The binder covers a patch of ribosomal protein L7Ae/L30e/S12e/Gadd45 from Eubacteriales where the two ends of the target chain lie beside a lysine-bearing helix and a short strand. This surface offers hydrophobic side chains, positive charges and exposed backbone.

Target sequence: MLYDLENTIQIVGTKQTIKHLEKGDAKVVFVAKDADDRVTGQVVELAKAKNVQVEFVDTMKELGEKCNIEVKTAVAAIIA

Starting antibody Fv: VH: EVQLQQPGPVLVKPGPSVKISCKASGFDITDYVMHWVKQSHGKSLEWIGLVSEDINLTYYNQQFKGKATLTVDTSSSTAYMDLNSLTSEDSAVYYCTRFAGEGGTFDVWGTGTTVTVSS VL: QIVLTQSPALMAASPGEKVTITCSVSSSDVSYFLHWYQQKSETSPKPWIYGTSNLVSGVPVRFSGSGSGTSYSLTISSMEAEDAATYYCQQALRLPLTFGGGTKLEIK

Here is the predicted structure of the unmutated complex.
Amino acid sequence: MLYDLENTIQIVGTKQTIKHLEKGDAKVVFVAKDADDRVTGQVVELAKAKNVQVEFVDTMKELGEKCNIEVKTAVAAIIA
Amino acid sequence: EVQLQQPGPVLVKPGPSVKISCKASGFDITDYVMHWVKQSHGKSLEWIGLVSEDINLTYYNQQFKGKATLTVDTSSSTAYMDLNSLTSEDSAVYYCTRFAGEGGTFDVWGTGTTVTVSS
Amino acid sequence: QIVLTQSPALMAASPGEKVTITCSVSSSDVSYFLHWYQQKSETSPKPWIYGTSNLVSGVPVRFSGSGSGTSYSLTISSMEAEDAATYYCQQALRLPLTFGGGTKLEIK
């Protein structure tokens, strides 16, 4: 089940998620199961190396909706 | 060495405001989310809010909206908290802290500023 | 907001004793965001345990953390004088971020 993201600060997208993982301010990363593994694989590997929680979400549509965005989203993170 | 330096104790009268600085050394404050925390005698820590130049965001705990104003001066790598309309309930130790620790923790804390609001 | 209730508020332990401090949380989904801080007298808090059970680098291995759902604990397997401090649990999942009331641990 997807965490309720209400009252959280999120960033969206693979590049931004990698940036925040490298900086150390990502708390949890969300990855859509229907996203291309070539897009998401680097994020999953980096999150594991940083001991950051990875949560899988069934679809990019669902992840986009949970982040209050009208576009499909492969990766997002809770920060701060 | 990574540090957050805050001023020492301040004694103020009720009514006016106080502005507390939080100067970063060993890192660029604009690359991190900075938070502020209030610690009252004998009480747990209370989260005041956050400010991030990186994502252009300021967010306040509802309890501190209108009481605290959080800003960052990028040229001096200094965060500021302004507390207005001071009352005795504002007497506490105030910390700035950086959110970049293992697992999403506050890894670097300021030295703390004791604010005492006299009657 | 998510409420954290620590118990006990104050305790003492002799050197070598096992110490357990508890944190009850009003939400069941915080385990990866449940952290512990150590604060010694006249100093700032320091991160101590993150994500329920992971020791922050440099923390002695006599410390451990456990829990799930709404119930969490910090354990010291064998009390040492340097462990005398106040310990705070914190949830870092949802804004506002919230802390427990603290447990002051004294050495006998």

Binder residues carry H: for the heavy chain or L: for the light chain, while unprefixed residues belong to the target. Numbering is sequential along each chain. All structures and binding outcomes here are computer predictions, not measurements. Each mutant is built from and compared with the parent, the best design so far.

Q: What does H:L57Y do in CDR-H2?

A: It brings a large predicted loss. H:Leu57 rests against Ile9, whereas the mutant cannot be placed reliably on the target. The larger, more polar tyrosine may fit this hydrophobic spot poorly.

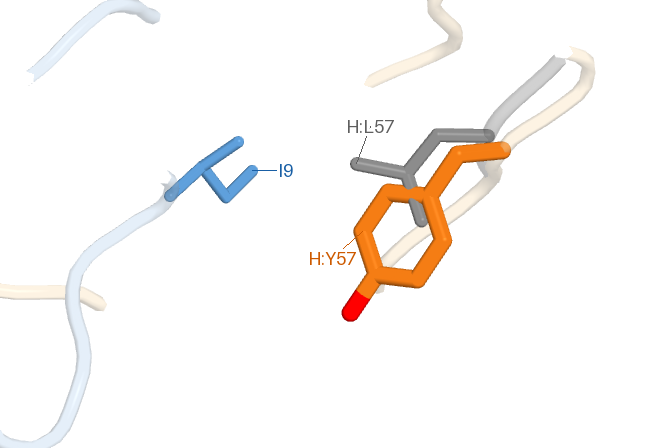
H:L57Y is overlaid on the parent's pose near Ile9, with the old side chain gray, the new one orange and the target blue. These views use one predicted model apiece and draw its polar contacts as dashes; the text goes by what most predictions agree on, which may be fewer bonds.

Q: How does H:Y59R in CDR-H2 fare with L:D29S in CDR-L1?

A: Computed binding goes down. H:Tyr59 only grazes Asn7, as L:Asp29 does Tyr3, and the mutant's placement is uncertain. Such faint contacts do little to explain the result.

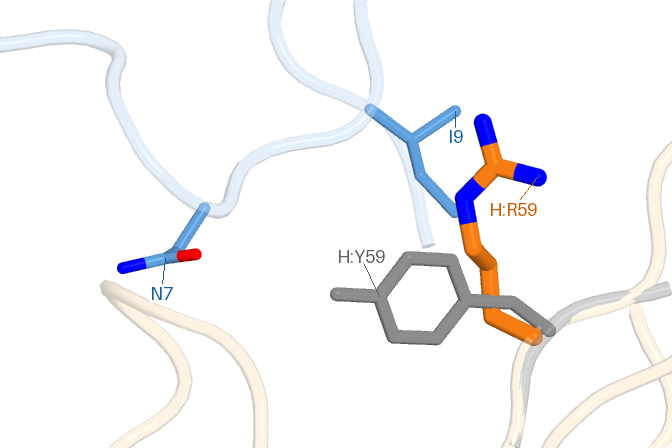
H:Y59R is overlaid on the parent's pose beside Asn7 and Ile9.

Q: What follows from combining H:L50I, H:D54Q, H:F99A and L:L95H?

A: The set is computed to be unfavorable, with no dependable pose. In the parent, H:Leu50 and L:Leu95 meet Ile9, H:Asp54 pairs with Lys19 and Lys23, and H:Phe99 covers Lys27 and Ala80. Packing and charge change together, so no single mutation can be blamed.

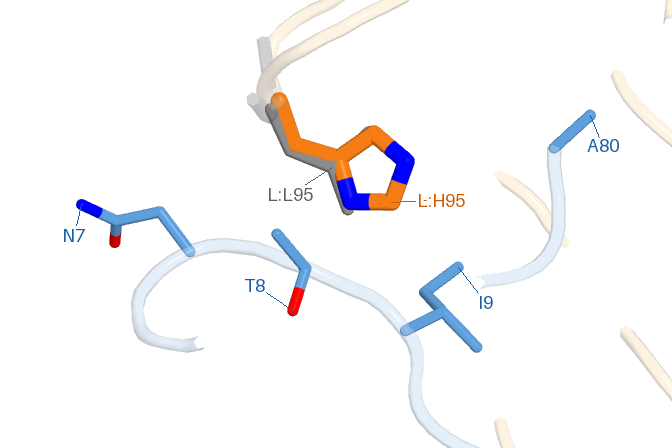
L:L95H appears with Asn7, Thr8, Ile9 and Ala80.

Q: What about H:L50N in CDR-H2 with L:F33W in CDR-L1?

A: This mutant badly underperforms in silico, and its position is unresolved. Asparagine puts a polar group where leucine meets Ile9, while tryptophan enlarges a ring nestled against Tyr3, Lys27 and Val28. Either could spoil the fit.

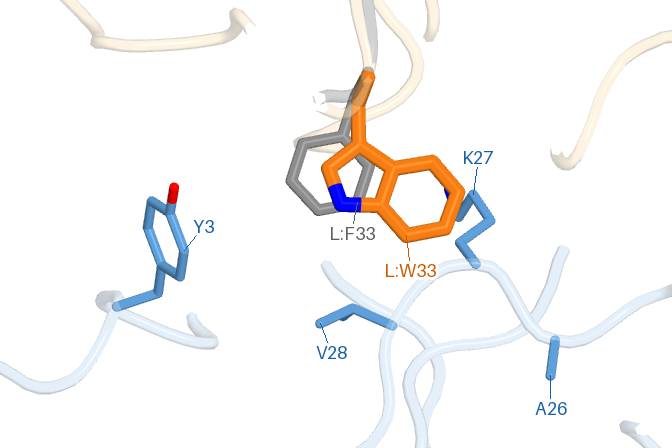
L:F33W is overlaid on the parent's pose near Tyr3, Lys27 and Val28.

Q: How does H:D54S behave alone in CDR-H2?

A: It is predicted to be damaging, and no convincing pose emerges. H:Asp54 forms salt bridges with Lys19 and Lys23 on the helix. Neutral serine cannot, which suggests that the charge matters.

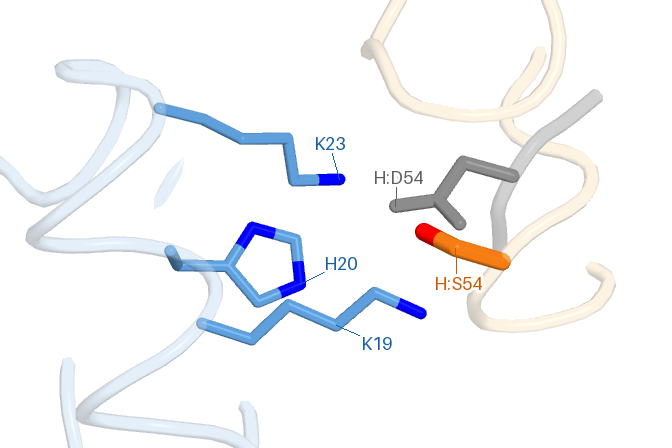
H:D54S is shown with Lys19, His20 and Lys23.

Q: What happens when CDR-H3 takes H:G101S and H:G104L?

A: The result is a predicted loss. The glycines brush Gly24 and Lys27 respectively, and the mutant has no trustworthy placement. Added side chains may crowd or stiffen the loop.

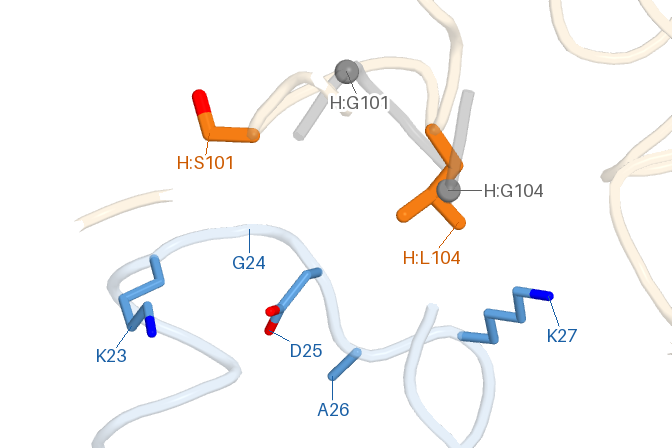
H:G104L and H:G101S appear beside the stretch from Lys23 to Lys27.

Q: What does L:V30D do in CDR-L1?

A: Computed binding goes up sharply, and this mutant becomes the parent. Neither valine nor aspartate keeps a stable target contact, so the effect looks indirect. In CDR-L3, L:Arg94 gains a salt bridge with Asp4 and L:Leu93 meets Ile78, while H:Ile55 leaves Ile79.

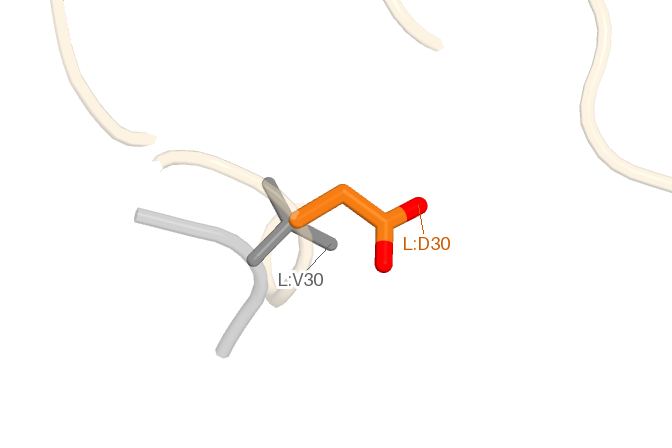
L:V30D is shown with no target residue near enough to draw.

Q: How does L:R94N fare in CDR-L3?

A: It is computed to be strongly unfavorable. Arginine pairs with Asp4, hydrogen-bonds to the backbone of Asp4 and Glu6, and lies against Thr8. Asparagine, probably too short to span this loop, merely skims Asn7. L:Leu93 also loses a backbone hydrogen bond to Lys27.

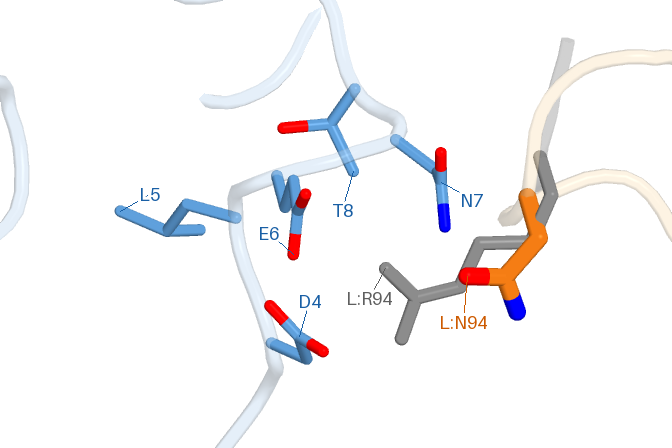
L:R94N faces the target segment from Asp4 to Thr8.

Q: What about L:R94Y together with H:G104A?

A: The pair outperforms in silico and is carried forward. Tyrosine gives up the salt bridge but still hydrogen-bonds to the Asp4 backbone, and it lies against Asp4 and Thr8, so reach may matter more than charge. H:Ala104 lightly touches Gly24 and Ala26, and L:Asp30 now packs against and hydrogen-bonds to Tyr3. The credit cannot be divided between the mutations.

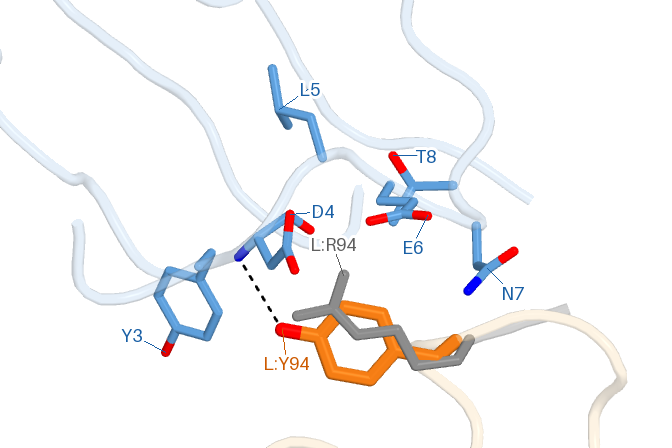
L:R94Y faces the target segment from Tyr3 to Thr8.

Q: What comes of H:V33M in CDR-H1 with H:E102K in CDR-H3?

A: Together they give a predicted loss. Methionine adds Ile79 to valine's contact with Ala80, and H:Tyr59 reaches Ile9. Neither side chain at H:102 engages the target steadily. These contacts leave the outcome unexplained.

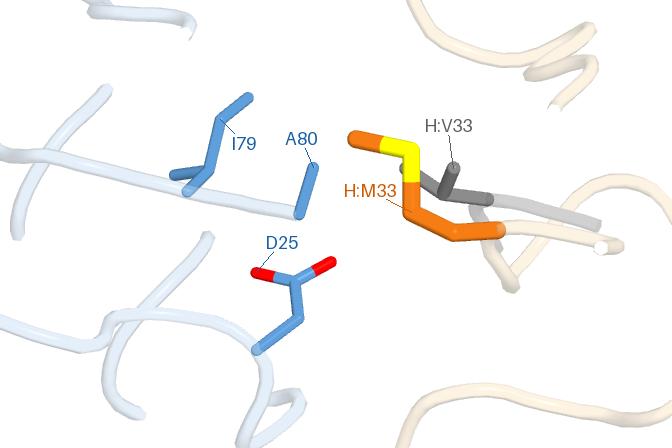
H:V33M is drawn with Asp25, Ile79 and Ala80.

Q: How do H:G101R, L:Y32L, L:N54L and L:L95F perform together?

A: Computed binding falls steeply. L:Leu32 lacks tyrosine's packing against Gln53, and L:Leu54 drops a faint touch on Asn51. H:Arg101 gains a main-chain hydrogen bond with Gly24, while L:Phe95 adds Thr8 and Ala80 to its neighbors. The lost packing or the extra bulk may outweigh these additions.

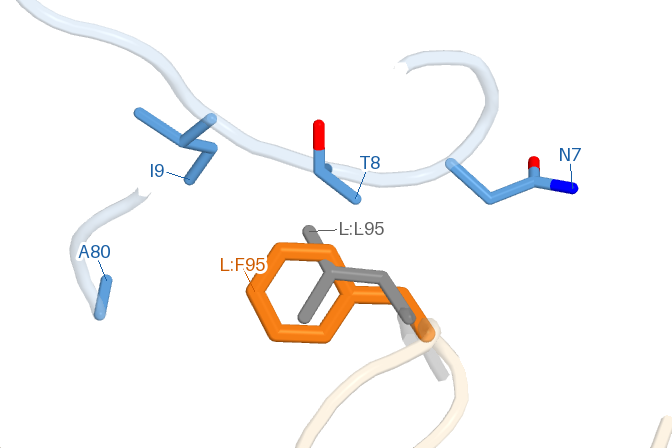
L:L95F sits beside Asn7, Thr8, Ile9 and Ala80.

Q: What happens with H:F99N and H:T105D in CDR-H3?

A: They are predicted to be severely damaging. H:Asn99 keeps Ala80 but loses the ring's contacts with Asp25 and Lys27. H:Val33 parts from Ala80, and L:Asp30 from Tyr3. A new salt bridge from H:Asp105 to Lys27 apparently cannot compensate.

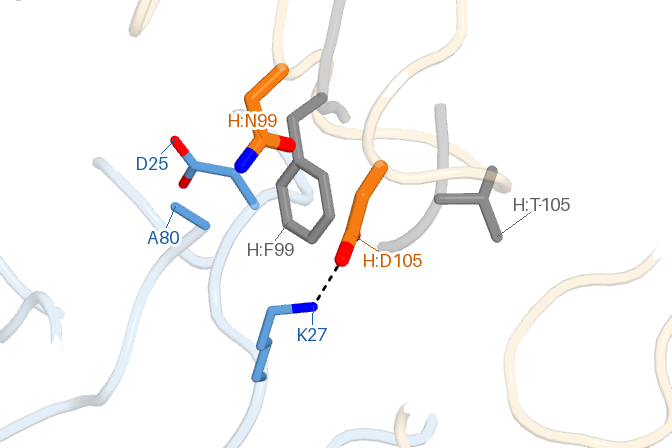
H:F99N and H:T105D are shown with Asp25, Lys27 and Ala80.

Q: What does H:G103T do in the same loop?

A: A large predicted loss follows. Glycine has no lasting target contact, whereas threonine grazes Ala80 and the binder shifts. The loop may need a backbone shape that a β-branched residue resists.

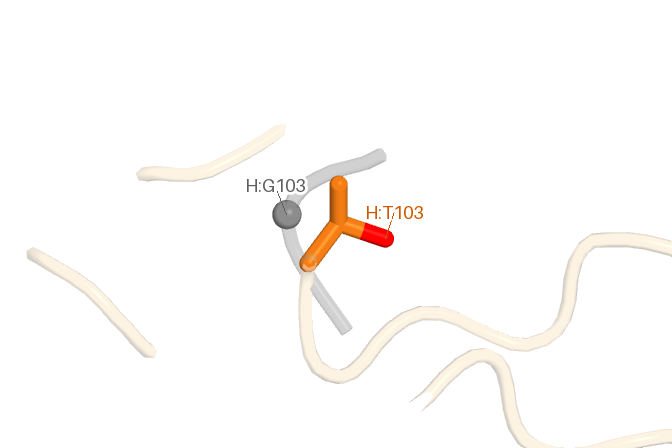
H:G103T is shown with the parent overlaid on the new pose and no target residue in drawing range.

Q: How does CDR-L1 respond to L:D30N with L:F33W?

A: The mutant underperforms in silico. L:Asn30 loses aspartate's hydrogen bond to Tyr3 and scarcely reaches it. L:Trp33 keeps Lys27 and Val28 but also leaves Tyr3, so a looser hold on that ring is a plausible cause.

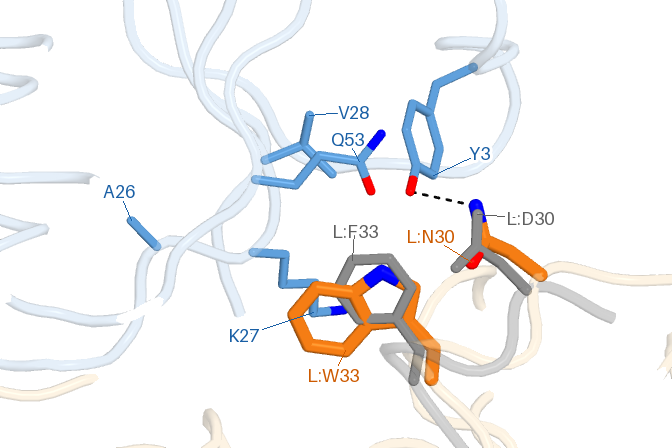
L:F33W and L:D30N appear with Tyr3, Lys27, Val28 and Gln53.

Q: What does H:V33M do by itself?

A: It is computed to be unfavorable. Methionine again reaches Ile79 as well as Ala80, and H:Ala104 meets Asp25. However, L:Asp30 releases Tyr3 and L:Tyr32 releases Gln53, suggesting that extra heavy-chain packing comes at the light chain's expense.

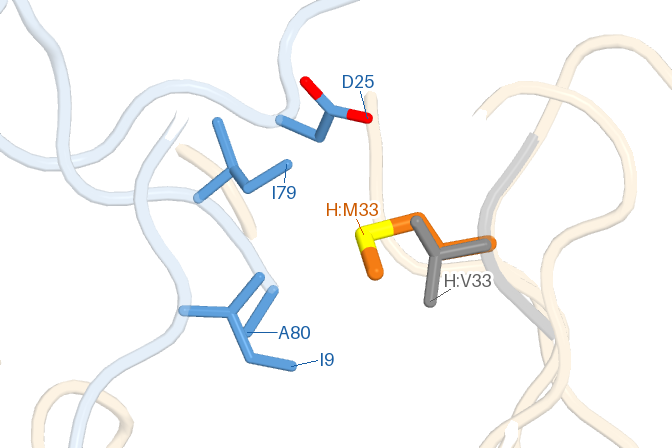
H:V33M is shown among Ile9, Asp25, Ile79 and Ala80.

Q: What if H:V33M comes with H:T105N, L:D29I and L:Y32R?

A: This set yields a predicted gain and becomes the parent. L:Arg32 replaces tyrosine's packing with hydrogen bonds to Gln53 and the Lys27 backbone, while H:105 and L:29 stay without steady contacts. The binder shifts, setting H:Met33 against Ile9 and Ala80, and H:Ile55 against Ile11 and Ile79. In exchange, H:Leu57 leaves Ile9, H:Phe99 leaves Asp25 and Lys27, and H:Asp54 nears the like-charged Asp25. The new pose may suit methionine better, though no mutation's share is isolated.

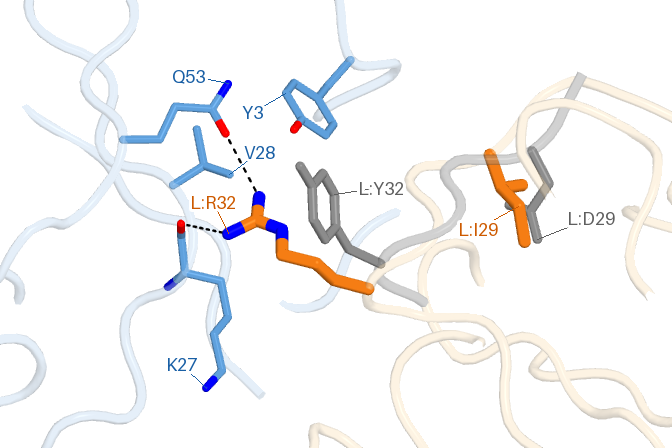
L:Y32R and L:D29I appear near Tyr3, Lys27, Val28 and Gln53, with the parent overlaid on the new pose.

Q: What results from H:M33L, H:I55V, L:D30M and L:L95I?

A: Computed binding drops sharply. The pose moves, with H:Leu33 trading Ile9 for Ile79 and H:Val55 meeting His20 instead of Ile11 and Ile79. L:Met30 touches Tyr3 without the hydrogen bond, and L:Arg32 loses its bonds to Lys27 and Gln53. L:Ile95 preserves leucine's contacts, so the cause may lie with the other mutations.

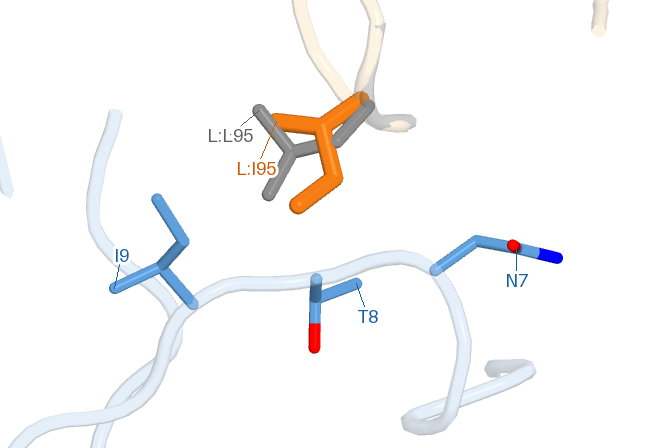
L:L95I appears beside Asn7, Thr8 and Ile9, with the parent overlaid on the new pose.

Q: How do H:A100N and H:E102K fare in CDR-H3?

A: They are predicted to be advantageous, and both are kept. H:Asn100 loses alanine's slight touch on Ala80, and the backbone at H:102 bonds to Lys27 as before. L:Phe33 takes up Ala80 as H:Met33 leaves it, and L:Arg32 releases Gln53. These exchanges offer no clear explanation.

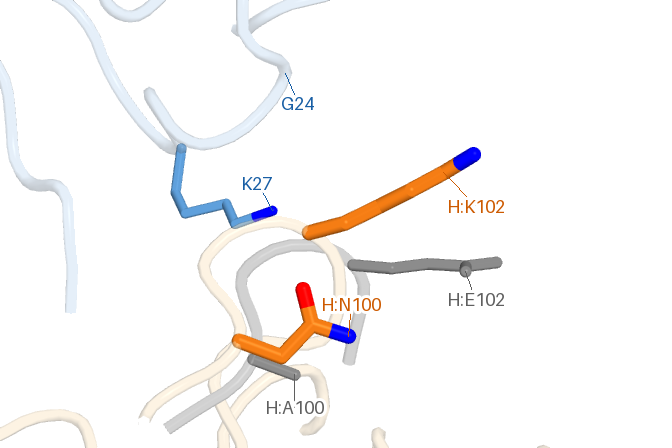
H:E102K and H:A100N are drawn with Gly24 and Lys27.

That mutant is the best overall, with a large predicted gain over the start and a confidently modelled interface. It carries H:V33M, H:A100N, H:E102K, H:G104A, H:T105N, L:D29I, L:V30D, L:Y32R and L:R94Y.

Final sequence: VH: EVQLQQPGPVLVKPGPSVKISCKASGFDITDYMMHWVKQSHGKSLEWIGLVSEDINLTYYNQQFKGKATLTVDTSSSTAYMDLNSLTSEDSAVYYCTRFNGKGANFDVWGTGTTVTVSS VL: QIVLTQSPALMAASPGEKVTITCSVSSSIDSRFLHWYQQKSETSPKPWIYGTSNLVSGVPVRFSGSGSGTSYSLTISSMEAEDAATYYCQQALYLPLTFGGGTKLEIK

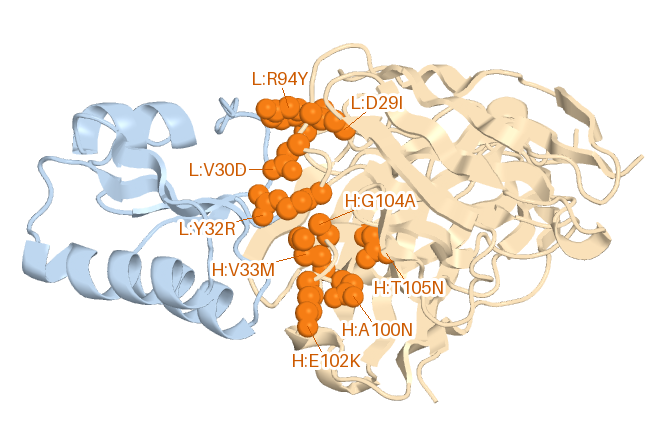
The final complex shows the target in pale blue, the binder in pale orange and the changed side chains as orange spheres.

Along the target's N-terminal segment, the predictions favor aspartate at L:30, the only mutation that helps when made alone, which ends up hydrogen-bonded to Tyr3. They also favor a long hydrogen-bond donor, tyrosine or arginine, at L:94 to reach Asp4, and leucine at L:95 along Asn7 to Ile9. Lys27 is held by L:Phe33, L:Arg32 and the CDR-H3 backbone.

On the heavy chain, the predictions favor an acid at H:54 facing Lys19 and Lys23, aliphatic side chains at H:33, H:50 and H:55 against Ile9, Ile11 and Ile79, and phenylalanine at H:99 over Ala80. They argue against tyrosine at H:57, serine at H:54, threonine at H:103 and asparagine at L:94. Tryptophan at L:33 and smaller residues at H:99 also look unfavorable, though they appear only in combinations. Added heavy-chain packing is best avoided when it costs the light chain its modelled hold on Tyr3.